# Reading a nanobody interface on an IrrE N-terminal-like protein

The target is an IrrE N-terminal-like domain-containing protein from Synechococcales, possibly just one domain of it. The site spans several helices and neighbouring loops, including the C-terminal tail.

Target sequence: MSWEAIDVLRNKLTQAGVRVVQRDCSQRGLQGLYHPSSDTLVVCRSHRSPAQVWDTLAHEATHRMQRCIGGPISDRKHHRAMYSALARSHPAEVRSIRVYPRQQQLAELEARYTAKLPPRDVLQLFDRYCGAEVRV

Starting nanobody: QWQLVESGGGLVQAGGSLRLSCTASGFISSGSRMAWYRQTAGNEREWVAFIFRSGYTNYAKSVKGRFTISRDNAKNTVYLQMNSLKPEDTAVYYCATERFFFLEEEIVHWGQGTPVTVSS

The two are predicted to dock like this:
Amino acid sequence: MSWEAIDVLRNKLTQAGVRVVQRDCSQRGLQGLYHPSSDTLVVCRSHRSPAQVWDTLAHEATHRMQRCIGGPISDRKHHRAMYSALARSHPAEVRSIRVYPRQQQLAELEARYTAKLPPRDVLQLFDRYCGAEVRV
Amino acid sequence: QWQLVESGGGLVQAGGSLRLSCTASGFISSGSRMAWYRQTAGNEREWVAFIFRSGYTNYAKSVKGRFTISRDNAKNTVYLQMNSLKPEDTAVYYCATERFFFLEEEIVHWGQGTPVTVSS
């Protein structure tokens, strides 16, 4: 994971009109947040590796994609596959989804799974849902 | 089950305006977006604009600031307001519905098209 991929995603978010900020967050354990009403993406300030910054940025960008479409970015079949894959690779991530209200758990599943994808796939997804798509 | 009917095309002088309409006769799922494309003879269809049911929009660089996409959910209708028209905007304009399935290939349904000619 490199700062180059982080910069590319941040630039795509900014071009889409998202206000991307880094600030101190008071809630314990909070890594980032996306505010749909103000179209603001927060990366909580901390001493982090590029990999941790990317995970947060990609997670919150997924919530922005959900705002663009007005709902889930996938379907029931893909949600089952996301759950299974994440449960095998990052079981703590799956367990922590349960702390969310039931209505939000699917949106969190998508965001946690998508943040684990290769950076190029996350960038492609963002372009599909929130960006200009070039067709050949 | 799907039918998309475009209307509003025609002949217009450069600098003029035209409003295209696209009415869906069937159900549009909440995860789908409506889009406008255009095509000149011998070329592939070119994306112009899209609008999600949420109201989120985006535009091709060549039309941004001149064209506005909007929707009336009650009428199942999407509009393309085209202002400051140029001869380069001459094309057949197609309405489409697009459904994305994550990283998989999207499903697209096309209308029949409505021709627009912009004379100099």
């Amino acid at each position: 994971m490199s700062w180059e991929a982080i910069d590319v995603l941040r630039n795509k978010l900014t071009q889409a009109g998202v206000r991307v900020v880094q600030r101190d967050c008071s809630q314990r354990g909070l890594q980032g947040l996306y505010h749909p009403s103000s179209d603001t993406l927060v990366v909580c300030r901390s001493h982090r590796s590029p990999a941790q910054v990317w995970d947060t940025l990609a997670h919150e960008a997924t919530h922005r994609m959900q705002r663009c479409i007005g709902g889930p970015i996938s379907d029931r079949k893909h949600h089952r596959a996301m759950y299974s894959a994440l449960a095998r690779s990052h079981p703590a991530e799956v367990r922590s989804i349960r702390v969310y209200p039931r209505q939000q758990q699917l949106a969190e599943l998508e965001a946690r799974y998508t943040a684990k994808l290769p950076p190029r796939d996350v960038l492609q997804l963002f372009d599909r849902y929130c960006g200009a798509e070039v067709r050949v | 089950q799907w039918q998309l009917v475009e209307s509003g095309g025609g002949l217009v002088q450069a600098g003029g305006s035209l409003r295209l309409s696209c009415t869906a006769s069937g159900f549009i799922s909440s995860g789908s977006r409506m889009a406008w494309y255009r095509q000149t003879a011998g070329n592939e269809r070119e994306w112009v604009a899209f609008i999600f049911r949420s109201g989120y929009t985006n535009y091709a660089k060549s039309v941004k600031g001149r064209f506005t996409i909007s929707r009336d959910n009650a009428k199942n209708t999407v509009y393309l307001q085209m202002n400051s028209l140029k001869p380069e905007d001459t094309a057949v304009y197609y309405c489409a519905t697009e459904r994305f399935f994550f990283l998989e290939e999207e499903i697209v349904h096309w209308g029949q098209g409505t021709p627009v000619t912009v004379s100099s």

Numbering runs sequentially along each chain, without an antibody scheme. Every structure and outcome here reflects a computer model's view of the interface, not a laboratory measurement. Each nanobody mutant is made from and compared with the parent, the best design so far, which is replaced only where stated.

## CDR3 and the CDR2 surface

Q: In CDR3, E104 packs against and hydrogen-bonds to target H78, while its backbone bonds to target R128. What does E104P do?

A: Predicted binding is weaker, and the nanobody cannot be placed reliably. Proline may cost the H78 bond and constrain the loop.

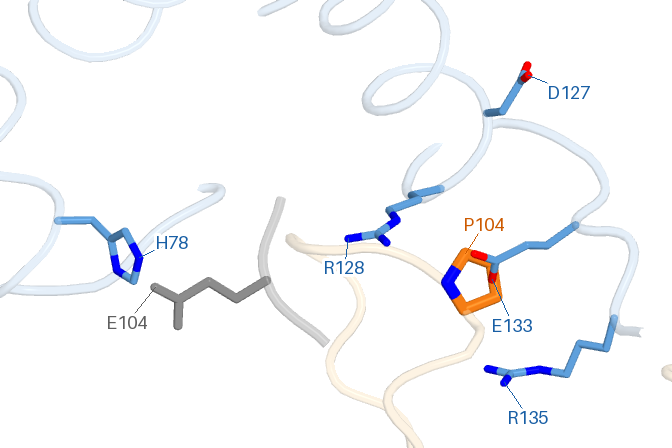
E104P overlaid on the parent's pose near target H78 and R128, with the old side chain gray, the new one orange and target residues blue. The close-ups each come from a single predicted structure, whose polar contacts are dashed; the discussion ignores those that don't recur across predictions.

Q: F52 touches target C68, I69 and Y129; Y56 touches target C68 and C130, bonding to the latter's backbone; L103 touches target D121 and L125. How does F52I/Y56L/L103D fare?

A: It is a poorer predicted binder, with an uncertain pose. Losing the aromatic rings or putting an acid near target D121 could be responsible.

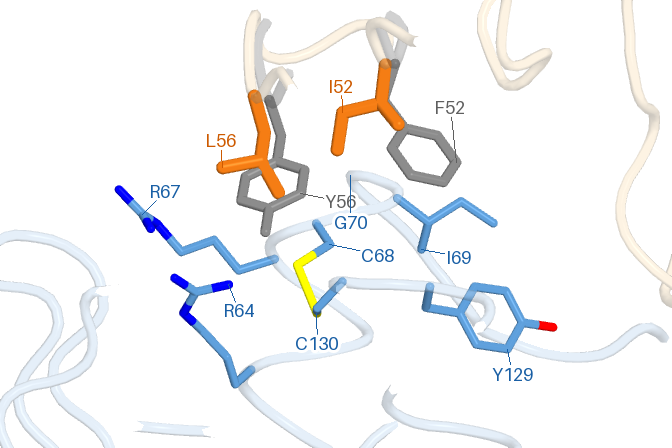
Y56L and F52I overlaid on the parent's pose near target C68, I69, Y129 and C130.

Q: E106 forms a salt bridge with target R135 and lies near target E133. What follows from E106I?

A: Predicted binding is much stronger, and this mutant becomes the parent. I106 rests against target R128. Relief from repulsion by E133, together with the new packing, probably outweighs the lost salt bridge.

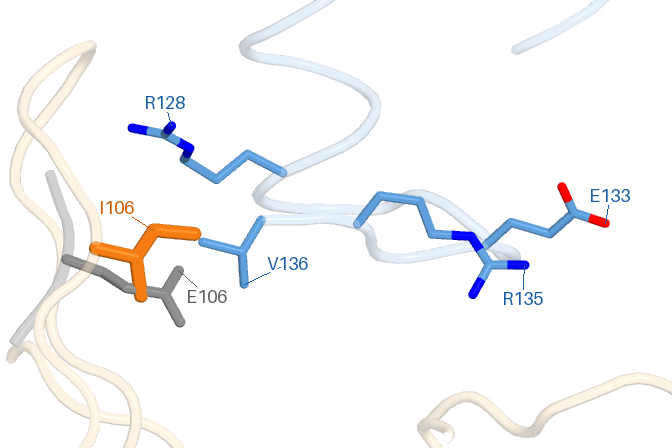
E106I beside target R128, E133 and R135.

Q: F52 meets target C68, I69 and Y129, F101 meets target S74 and D75, and I106 meets target R128. What about F52Y/F101R/I106P?

A: This is expected to be a weaker binder. Y52 adds a bond to target Y129's backbone, but R101 only grazes that residue and P106 has no stable partner. Nanobody F102 also loses its backbone hydrogen bonds, suggesting a disturbed CDR3.

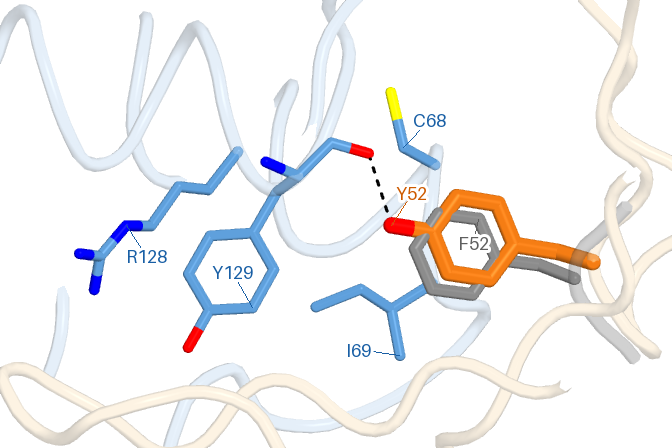
F52Y beside target C68, I69, R128 and Y129.

Q: F50 brushes target Y129 and G131, Y56 engages target C68 and C130, and L103 lies against target D121, Q124 and L125. How does F50Y/Y56M/L103N compare?

A: It is a far poorer predicted binder, without a dependable pose. Reduced packing at 56 or 103 is plausible, but the mutations' effects cannot be separated.

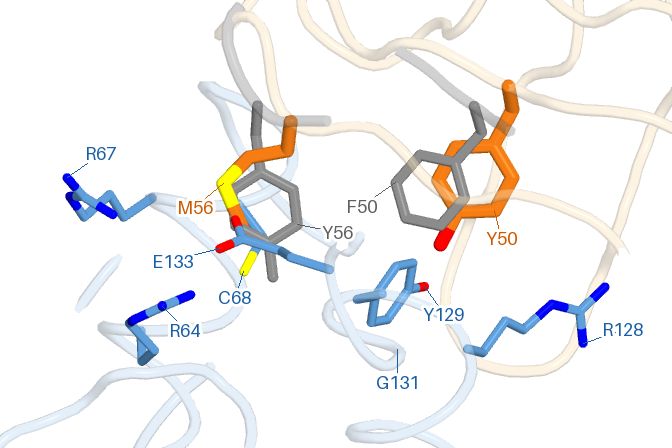
Y56M and F50Y near target C68, Y129 and G131.

## CDR1 and CDR3 around target R128 and H78

Q: In CDR1, R33 hydrogen-bonds to the backbone of target R128. What happens with R33L?

A: Predicted binding is much weaker, and no clear placement emerges. Leucine's side chain cannot donate a hydrogen bond, so an anchor is probably lost.

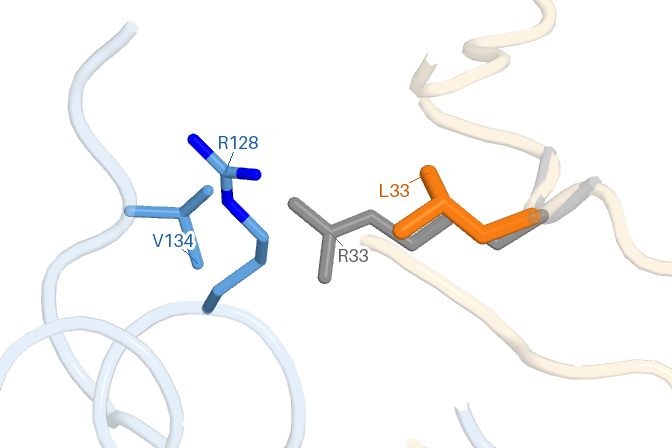
R33L overlaid on the parent's pose near target R128 and V134.

Q: E104 reaches target H78 with its side chain and target R128 with its backbone. What does shortening it through E104D do?

A: The mutant is a better predicted binder and becomes the parent. D104 keeps both hydrogen bonds, with less packing against H78. The shorter acid may make the same bond while giving up less flexibility.

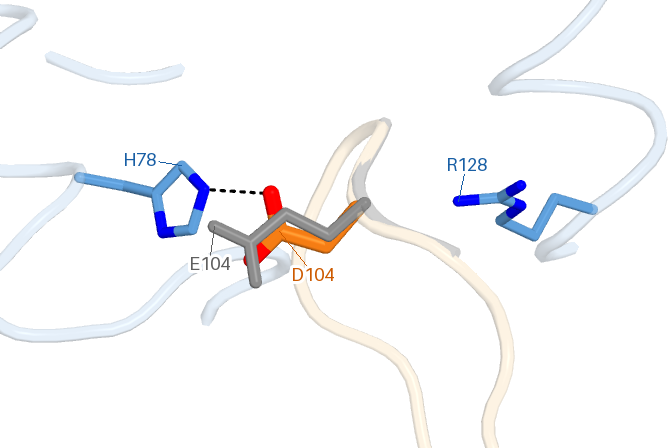
E104D beside target H78 and R128.

Q: F101 lies against target S74 and D75. How does the smaller, polar F101N fare?

A: Predicted binding is about the same, so the parent stays. N101 bonds to the side chain and backbone of target D75, while nanobody N58 loses its bond to target G131. Polar contacts apparently compensate for the ring.

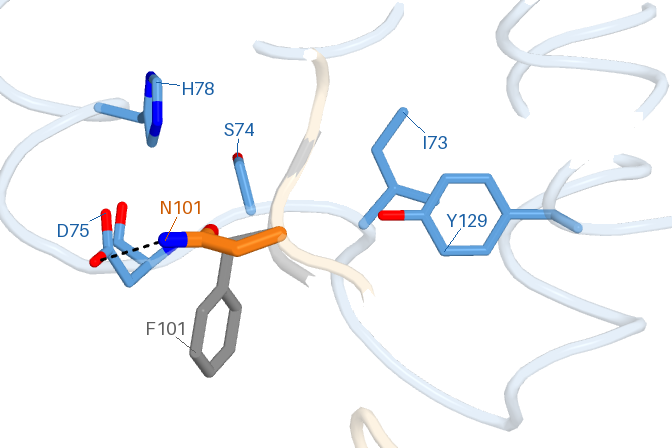
F101N beside target S74 and D75.

## The hydrophobic pocket and its rim

Q: F102 sits among target I73, S74, H78, M82, Y113, L117 and L125, its backbone bonding to target I73, R128 and Y129. What does F102W bring?

A: It is expected to be a weaker binder. W102 keeps the same partners, so the contacts do not explain the result. The larger ring may fit less comfortably.

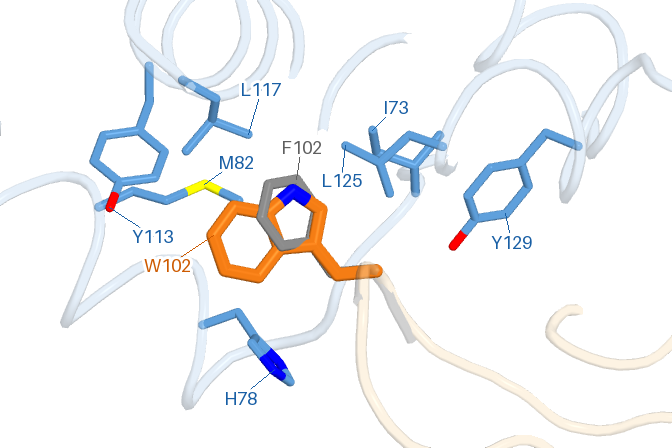
F102W among target I73, M82, Y113, L117 and L125.

Q: R33 bonds to target R128, F52 touches target C68, I69 and Y129, and L103 touches target D121, Q124 and L125. What about R33W/F52Y/L103M?

A: Predicted binding is far weaker, and the pose is unresolved. Given R33L, losing the arginine is a likely contributor, though it is not isolated here.

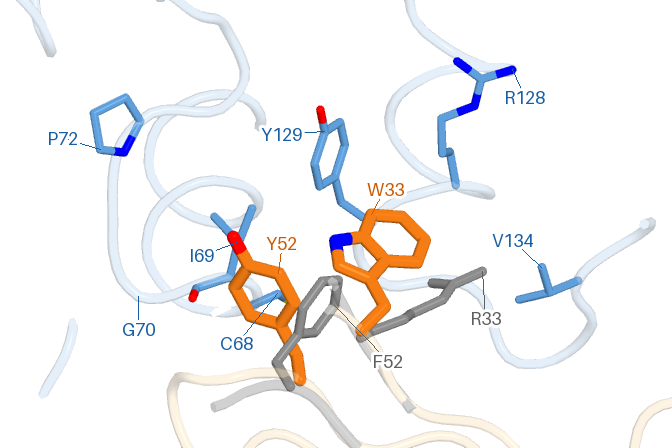
F52Y and R33W overlaid on the parent's pose near target C68, I69, R128 and Y129.

Q: F102 occupies the pocket lined by target I73, M82, Y113, L117 and L125. How does F102E compare?

A: It is a much poorer predicted binder, with no trustworthy placement. Burying a charge among these largely nonpolar side chains is probably costly.

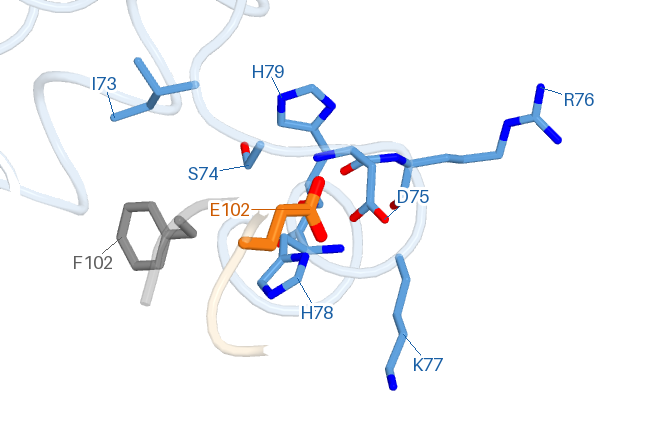
F102E overlaid on the parent's pose near target I73, S74, D75 and H78.

Q: Next door, F101 contacts target S74 and D75. What happens when F101Y adds a hydroxyl?

A: Predicted binding is much weaker. The pose shifts, leaving Y101 only skimming target I73, S74 and Y129. The original arrangement may lack room for the hydroxyl.

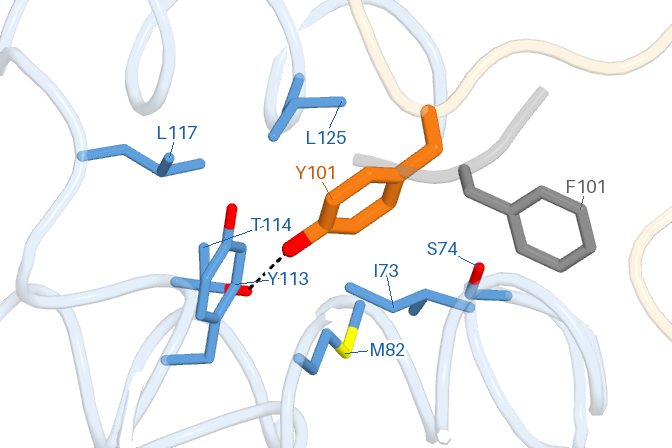
F101Y, with the parent overlaid on the mutant's pose, near target I73, S74, M82 and Y113.

Q: And if F101I replaces that ring beside target S74 and D75?

A: This is expected to be a far weaker binder, and its position is uncertain. Branched isoleucine offers neither phenylalanine's flat face nor asparagine's hydrogen bonds, which may explain the difference.

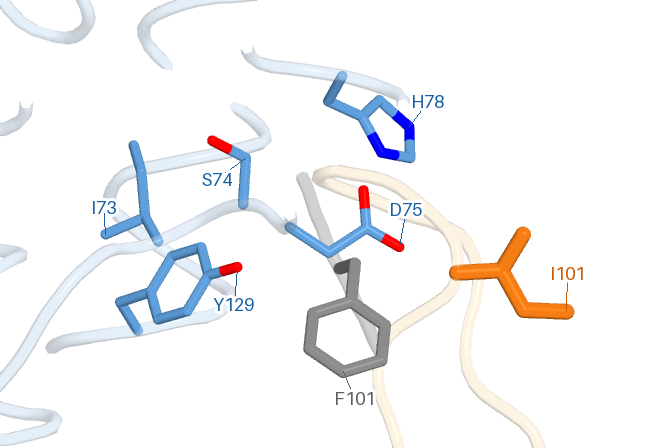
F101I overlaid on the parent's pose near target S74 and D75.

## From CDR2 to the target's tail

Q: F52 rests on target C68, I69 and Y129, F101 on target S74 and D75, and I106 on target R128. What does F52Y/F101R/I106E do?

A: It is a poorer predicted binder. Y52 bonds to target Y129's backbone, and R101, D104 and E106 form salt bridges with target D75, K77 and R135, respectively. Exposed salt bridges often yield little because water competes for the charges, and restoring E106 probably undoes an earlier gain.

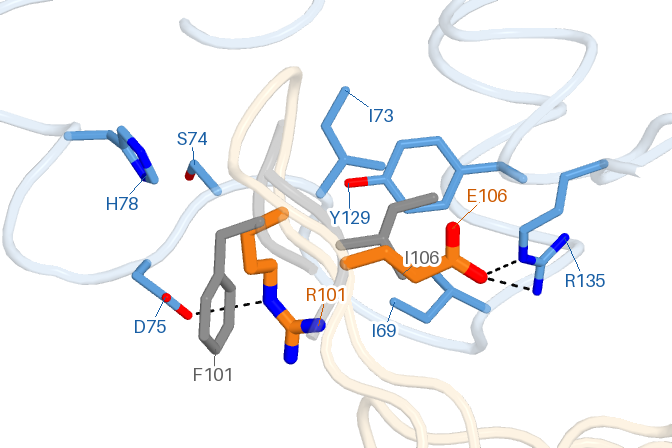
F101R and I106E near target I73, S74, D75 and R135.

Q: F52 touches target C68, I69 and Y129, E98 has no consistent partner in this parent, and F101 touches target S74 and D75. How does F52Y/E98I/F101N fare?

A: Predicted binding is stronger, making this the new parent. Y52 bonds to the backbones of target R128 and Y129, and N101 bonds to target D75. Along the tail, I98 and nanobody V108 meet target V136, F100 meets target V134, and F50 meets target A132. Meanwhile, nanobody N58 loses its bonds to target C130 and G131, and I106 loosens from target R128. A more hydrophobic surface may suit the tail, but no single mutation can take the credit.

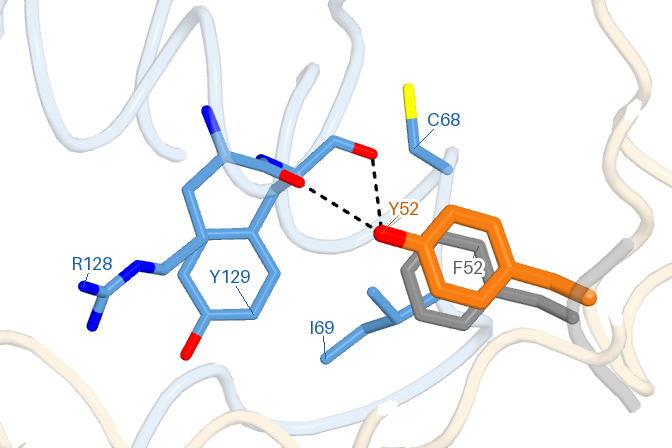
F52Y among target C68, I69, R128 and Y129.

Q: I106 now only brushes target R128, V134, R135 and V136. What follows from I106P?

A: The mutant is a much poorer predicted binder, lacking a reliable pose. With so little direct contact to lose, the likelier cause is proline's constraint on the CDR3 backbone.

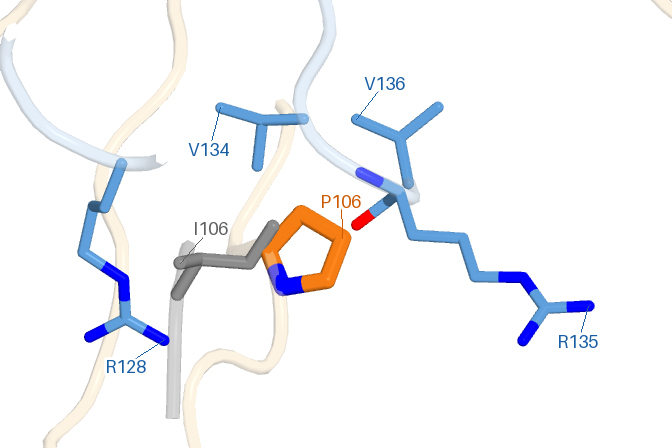
I106P overlaid on the parent's pose near target R128, V134, R135 and V136.

Q: S54 bonds to target C68's backbone, F100 lies against target R128, Y129 and V134, and N101 bonds to target D75. What about S54N/F100Y/N101F?

A: Predicted binding is far weaker. N54 bonds to target R67's backbone and touches target G70, Y100 adds a bond to target R128's backbone, and F101 contacts D75 without bonding. Nanobody Y56 loses its bond to target C130, and L103 its packing against target Q124. The new contacts may pull the interface out of register, though the responsible mutation is unclear.

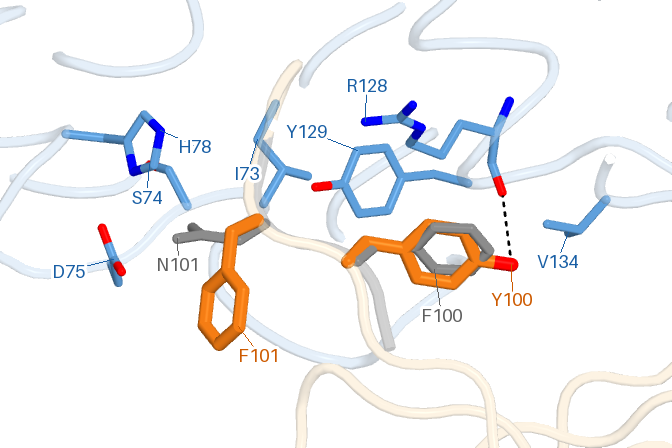
N101F and F100Y near target D75, R128, Y129 and V134.

## The whole interface

The best design carries F52Y/E98I/F101N/E104D/E106I. It is expected to be a much stronger binder than the start, although confidence in its modelled interface is moderate.

Final nanobody: QWQLVESGGGLVQAGGSLRLSCTASGFISSGSRMAWYRQTAGNEREWVAFIYRSGYTNYAKSVKGRFTISRDNAKNTVYLQMNSLKPEDTAVYYCATIRFNFLDEIIVHWGQGTPVTVSS

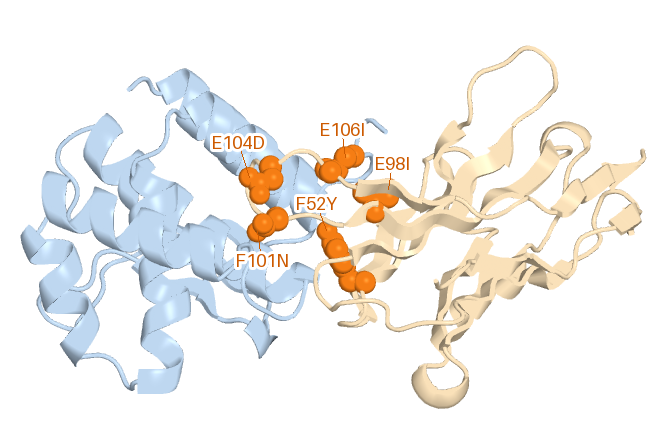
The final complex, with the target pale blue, the nanobody pale orange and side chains that differ from the start as orange spheres.

The predictions favor phenylalanine at nanobody position 102, filling the target's hydrophobic pocket, with a short acid at 104 for target H78 and asparagine or phenylalanine at 101 for target D75. They favor arginine at 33 to bond with the target's backbone, and isoleucine over glutamate at 106. With less certainty, since these positions change only in combination, they favor aromatics at 52 and 56 around target C68, leucine at 103 against target L125, and a hydrophobic residue at 98 for target V136.

On the nanobody, they argue against proline at 104 or 106, glutamate or tryptophan at 102, and tyrosine or isoleucine at 101. Extra salt bridges alone do not ensure stronger predicted binding.